# Side-chain recognition between a minibinder and a putative hydrogenase

Target, a putative hydrogenase from Pyrococcus furiosus: MKEGDSLLNVAGPLGTPVPMEKFGKILAIGAYTGIVEVYPIAKAWQEIGNDVTTLHVTFEPMVILKEELEKAVTRHIVEPVPLNPNQDFLANMKNVSQRLKEKVRELLESEDWDLVFMVGPVGDQKQVFEVVKEYGVPMKVDLHPIMVDGLEHHHHHH

Starting minibinder: MTSEEILKEILEIVRENLGLSDEQSEEFEEDLDFFKQVLSTRQLEQILEYFKENKGELSSFSEFLQNSNINILDAIILLLARR

The target site combined a helical face bearing Val122, Gln125, Lys126 and Phe129 with a strand at Val141 and the loop beyond it. The 83-residue binder met this surface with its second, third and fourth helices and adjoining loops. All structures, and all judgments of whether binding rose, fell or held, were computed rather than measured.

Each design was made from, and compared with, the best so far, called the baseline.

## Q43V/N69L

Q43V/N69L was evaluated, and the predicted verdict was a large loss. Gln43, in the binder's third helix, had hydrogen-bonded to the backbone of target Val141, whereas loop residue Asn69 had no steady partner. Valine cannot make that bond, a plausible cause, but the paired replacements yielded no reliable complex to inspect.

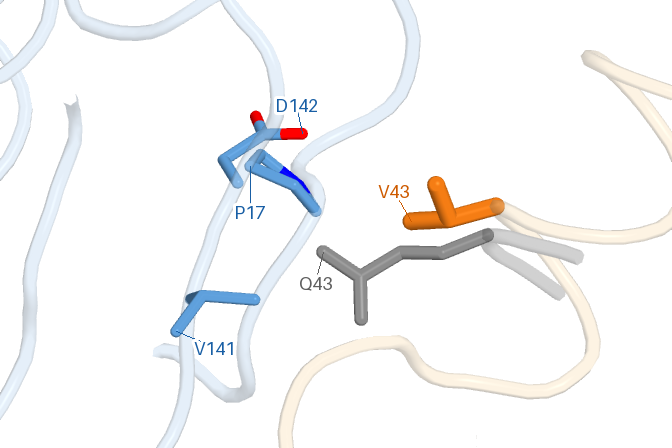
Q43V laid onto the earlier pose near target Pro17, Val141 and Asp142, with the old side chain gray, the new one orange and target residues blue. Dashes in these pictures mark polar contacts in a single prediction; a bond that most other predictions lack is treated as absent in the text.

## N71D

Given N71D, the model expected greatly diminished binding. The binder's loop residue Asn71 had rested against target Val122, and the variant could not be placed with confidence. Aspartate is similar in shape, so the likely difficulty was a negative charge beside a nonpolar surface.

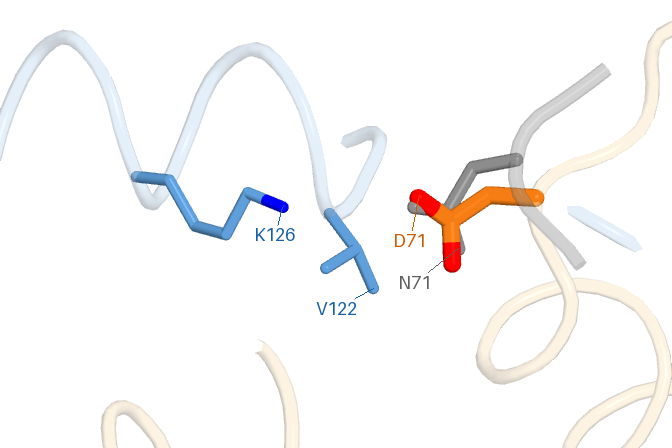
N71D with target Val122 and Lys126.

## D31N

Per the model, D31N probably impaired recognition severely. Asp31, in the binder's second helix, had formed a salt bridge with target Lys126. With the neutral amide, no dependable pose emerged, suggesting that the charge itself mattered.

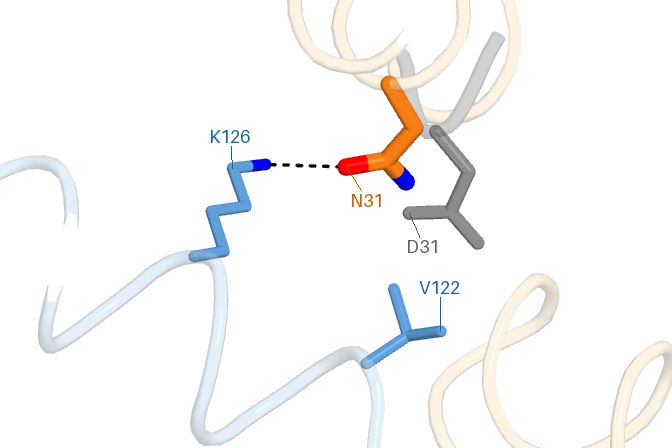
D31N with target Val122 and Lys126.

## I70L

As a result of I70L, predicted affinity was gained. Both isomers at this binder loop position lay against target Leu151, but binder Asn69 now also reached target Leu90. Moving the side-chain branch away from the backbone may have let the loop settle differently. I70L entered the baseline.

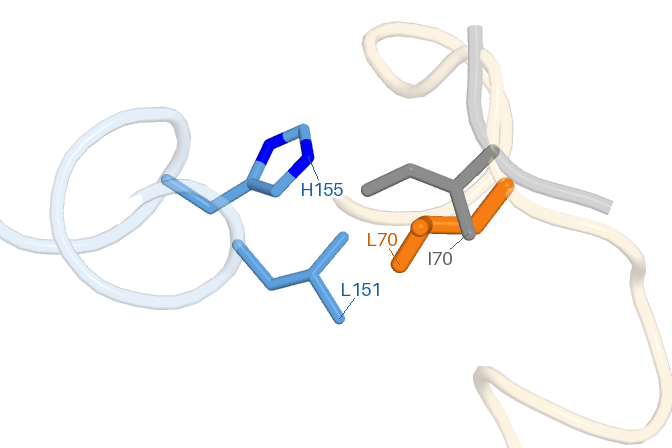
I70L with target Leu151 and His155.

## Y50M/L78N

The computed verdict on Y50M/L78N was a gain. In the binder's third helix, Tyr50 had touched target Leu14, while methionine found no steady partner. In the fourth, Leu78 had lain against target Met147 and Leu151; asparagine instead met Pro145 and hydrogen-bonded to the backbone of Ile146.

Binder Phe64 and Leu70 also reached target Glu152, and Asn69 left Leu90. An amide suits exposed loop backbone, which may explain the gain, though neither replacement was tested alone. Both were carried forward.

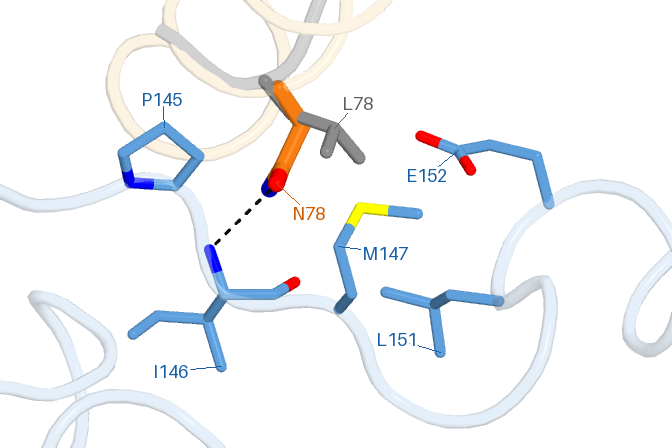
L78N with target Pro145, Ile146, Met147, Leu151 and Glu152.

## F34L/Q43E

With F34L/Q43E, expected binding was much weaker, and no trustworthy pose remained. Phe34, in the binder's second helix, had covered target Gln125, Lys126 and Phe129, while Gln43 had touched Thr16 and bonded to the Val141 backbone. Leucine offers less surface than a ring, and glutamate lacks the amide's hydrogen-bond donor. Either could have been responsible.

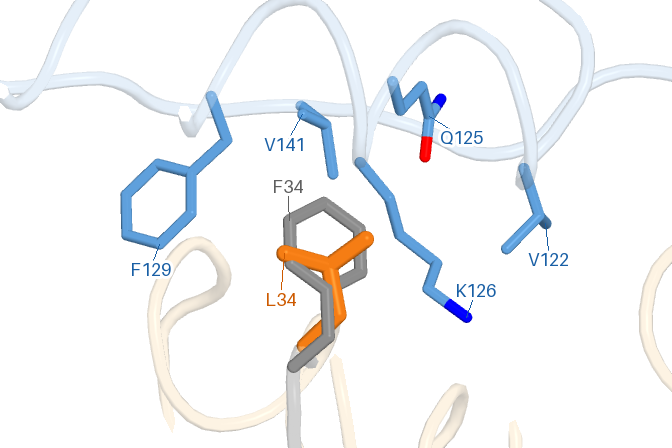
F34L laid onto the earlier pose, with target Val122, Gln125, Lys126, Phe129 and Val141.

## L39V

According to the model, L39V probably impaired recognition. In the loop after the binder's second helix, valine kept leucine's contact with target Val141. Binder Phe35 gained a contact with Val141 too, but Arg42 lost target Pro17. The shorter, β-branched side chain may have subtly altered how this loop sat.

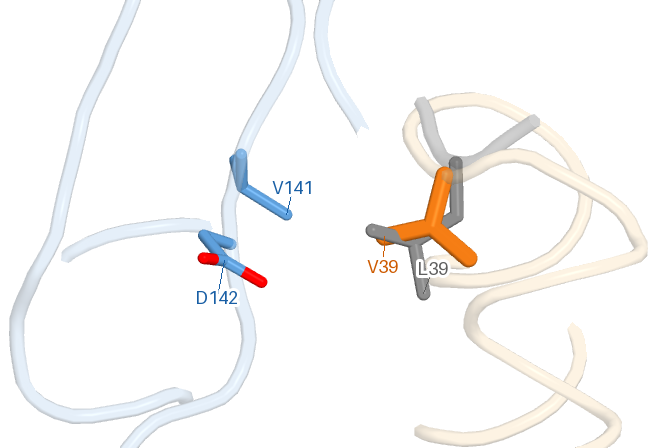
L39V with target Val141 and Asp142.

## F34W/N69K

F34W/N69K cost a great deal of predicted affinity. Binder Trp34 kept phenylalanine's partners and added target Val122 and Val141. Position 69 merely traded a glancing contact with target Leu90 for one with Asp88, and binder Leu70 reached Met93.

However, binder Val38 lost its backbone hydrogen bond with target Val141, Gln37 left Phe129, and Arg42 left Pro17. The larger ring may have wedged its neighbors away, although a contribution from lysine could not be excluded.

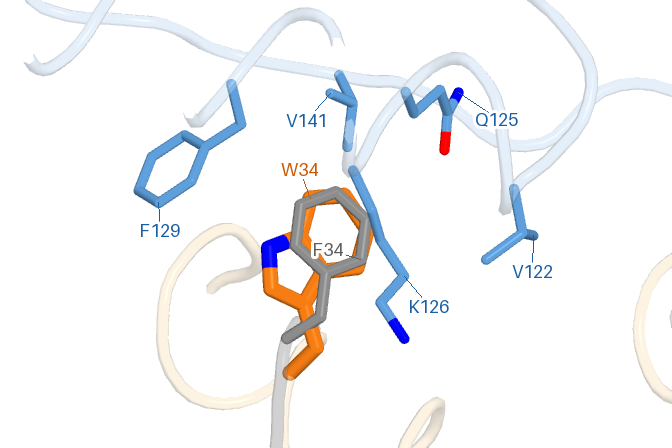
F34W with target Val122, Gln125, Lys126, Phe129 and Val141.

## R42V/D74I

For R42V/D74I, the predicted verdict was a heavy loss. Arg42, in the binder's third helix, had rested on target Pro17; valine only grazed Thr16. Asp74, in the fourth helix, had contacted target Pro121 and Val122 and hydrogen-bonded to the latter's backbone. Isoleucine touched Val122 and Leu143 but could not supply that bond.

The binder shifted: Ile47 gained target Leu14, while Phe64 and Leu70 left Glu152 and Leu73 left Leu143. Nonpolar contact apparently did not compensate, though the two replacements were not separated.

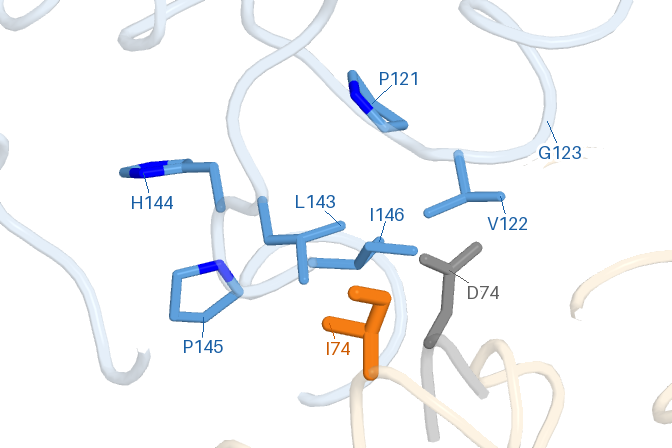
D74I with target Pro121, Val122, Gly123 and Leu143 through Ile146.

## E30Y/D31F

Given E30Y/D31F, the model expected far poorer binding and found no convincing pose. In the binder's second helix, Glu30 had only brushed target Lys126, while Asp31 had paired with it. Aromatic rings removed both negative charges near that lysine. The result was consistent with D31N, although Tyr30 may also have contributed.

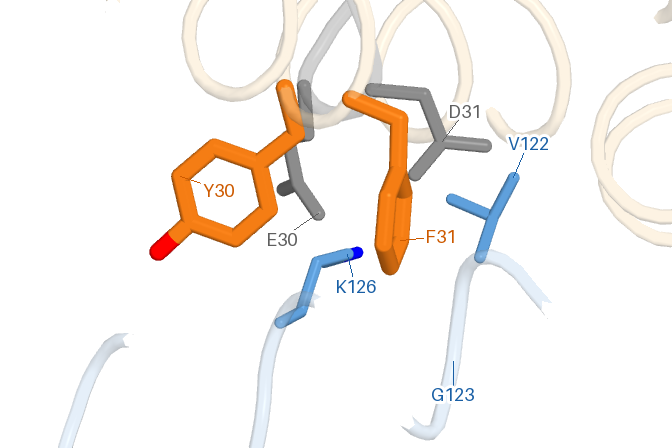
E30Y/D31F laid onto the earlier pose, with target Val122, Gly123 and Lys126.

## L18I/L73M

By the model's account, L18I/L73M probably enhanced recognition greatly. Binder loop position 18 had no steady target contact before or after. In the fourth helix, Leu73 had touched target Leu143, whereas methionine spanned both Leu143 and Val122. Binder Ile77 also gained target His144, and Leu70 lost Glu152.

A longer, flexible side chain plausibly fitted this hydrophobic patch better, but an indirect effect of Ile18 remained possible. Both replacements joined the baseline.

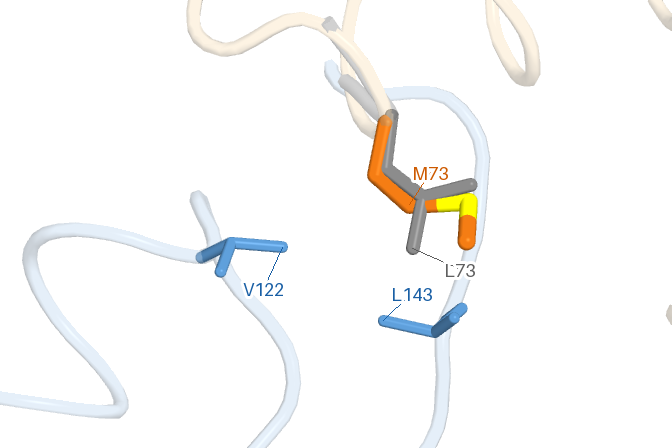
L73M with target Val122 and Leu143.

## F61G/N69G

As a result of F61G/N69G, predicted affinity was neither appreciably gained nor lost. Position 61, in the binder's third helix, had no steady target partner with either residue. Asn69 again touched target Leu90 in this baseline, and glycine gave up that apparently dispensable contact. The baseline was retained.

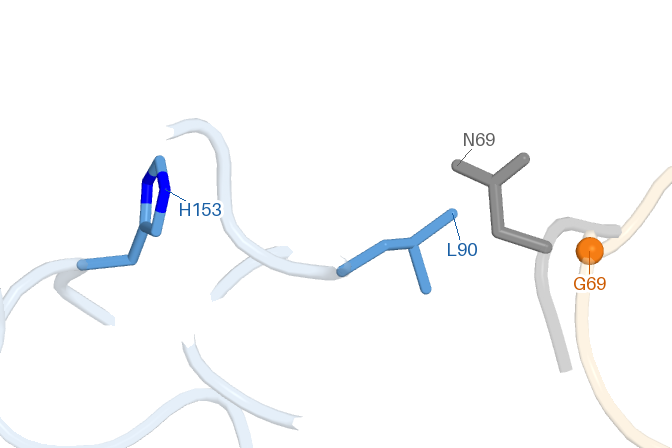
N69G with target Leu90 and His153.

## I77L

The computed verdict on I77L was neutral. In the binder's fourth helix, isoleucine had contacted target His144 and Pro145; leucine contacted Leu143 and Pro145 in a shifted pose. One nonpolar fit seemingly substituted for another, and the replacement was not kept.

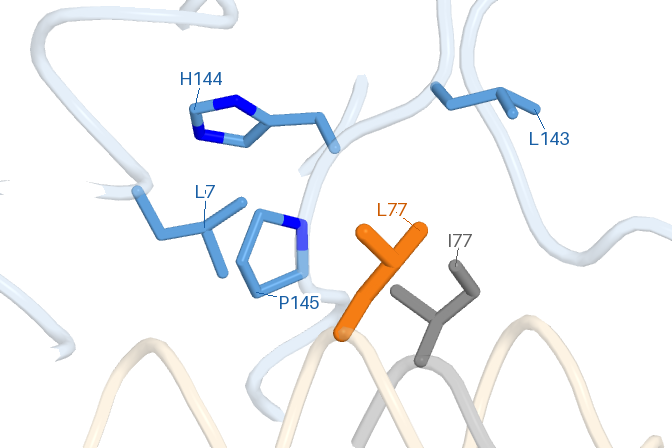
I77L with target Leu7, Leu143, His144 and Pro145.

## D74Y

With D74Y, the model expected sharply diminished binding. Binder Tyr74 lay against target Val122 and Leu143 and hydrogen-bonded to Gln125, but lost aspartate's Pro121 contact and its bond to the Val122 backbone.

The pose moved. Binder Phe34 gained target Val122, but Met73 lost both its partners and Gln43 lost a hydrogen bond to target Asp142. This single replacement suggested that a compact backbone-binding group served the position better than a bulky ring.

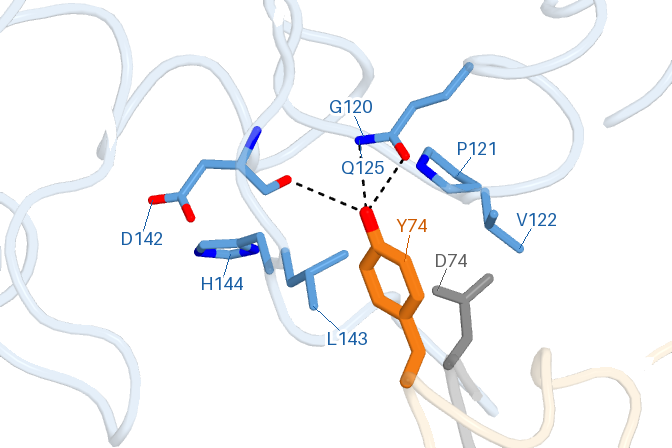
D74Y with target Gly120, Pro121, Val122, Gln125, Asp142, Leu143 and His144.

## S60R/I77L

Per the model, S60R/I77L probably left recognition intact. Neither serine nor arginine at position 60, in the binder's third helix, steadily touched the target. Leu77 again kept target Pro145 and exchanged His144 for Leu143, this time also reaching Leu14. The extra contact brought no evident advantage, and the baseline stood.

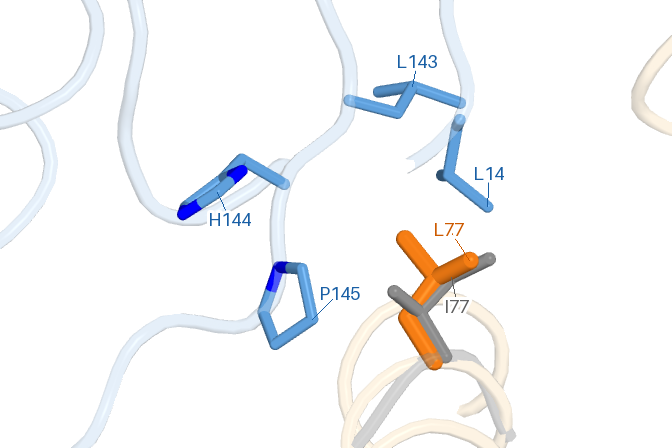
I77L with target Leu14, Leu143, His144 and Pro145.

## F34Y/D74S

Following F34Y/D74S, much predicted affinity was lost. Binder Tyr34 preserved the ring's contacts and added a hydrogen bond to target Gln125. Ser74 barely reached target Val122, losing the backbone bond and Pro121. Binder Gln43 also lost its bond to target Asp142, Met73 left Leu143, and Ile77 left His144.

Isoleucine, tyrosine and serine at position 74 had all forfeited the same backbone bond, making its loss a likely cause, though Tyr34 was not tested alone.

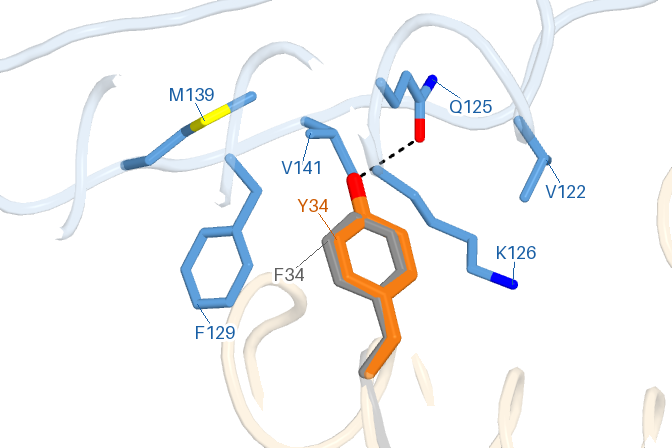
F34Y, with the old binder laid onto the new pose, beside target Val122, Gln125, Lys126, Phe129, Met139 and Val141.

## N69G

For N69G, the predicted verdict was little change. Removing this binder loop side chain again eliminated the contact with target Leu90, supporting the inference that it contributed little. The replacement was not adopted.

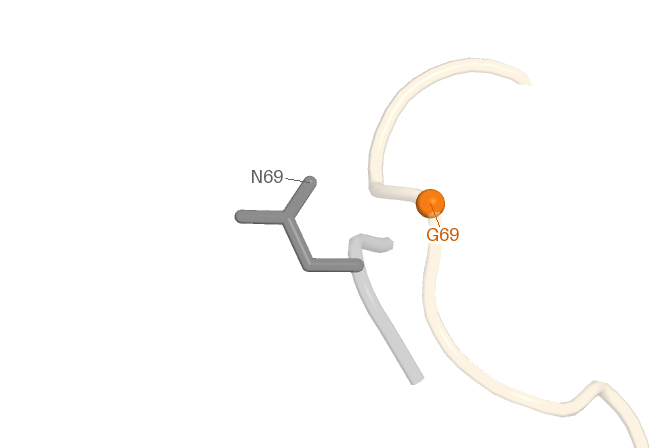
N69G, with the old binder laid onto the new pose and no target residue near enough to draw.

## The resulting design

The best design carried L18I/Y50M/I70L/L73M/L78N. It had a confidently modelled interface and was predicted to bind far better than the starting binder.

Final minibinder: MTSEEILKEILEIVRENIGLSDEQSEEFEEDLDFFKQVLSTRQLEQILEMFKENKGELSSFSEFLQNSNLNIMDAIINLLARR

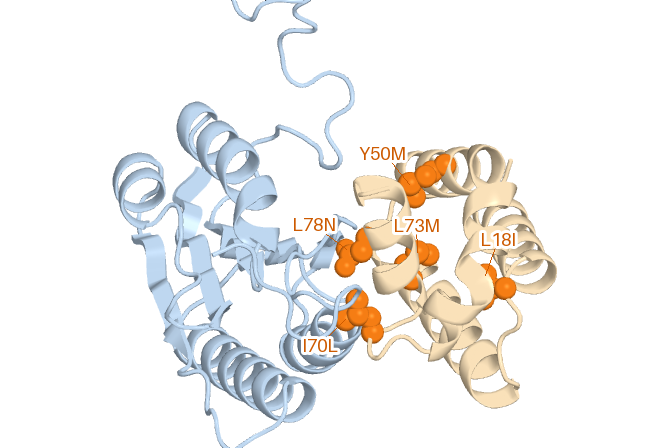
The whole final complex, with the target pale blue, the binder pale orange and side chains that differ from the start as orange spheres.

## What the target wants from a binder

The predictions favored precisely placed polar groups around a hydrophobic center. The clearest were binder Asp31, opposite target Lys126, and Asp74, bonded to the Val122 backbone. Neutral Asn71 was preferred to aspartate beside Val122. Gln43 and Asn78, bonded to the backbones of target Val141 and Ile146, had support only from paired replacements.

For packing, the predictions favored designs with binder Phe34 against target Phe129 and its neighbors, Leu39 against Val141, and Met73 across Val122 and Leu143. Binder Phe35, Val38 and Ile47 completed this surface but were never varied. Position 77 accepted isoleucine or leucine, and position 69 tolerated glycine. Leucine was preferred at 70, although its early partner, target Leu151, appears to belong to a purification tag and may be absent from the natural protein.

The predictions argued against neutralizing Asp31, making position 71 acidic, shortening Leu39, or trading backbone hydrogen bonds for bulk. Added contacts did not rescue designs that lost those bonds.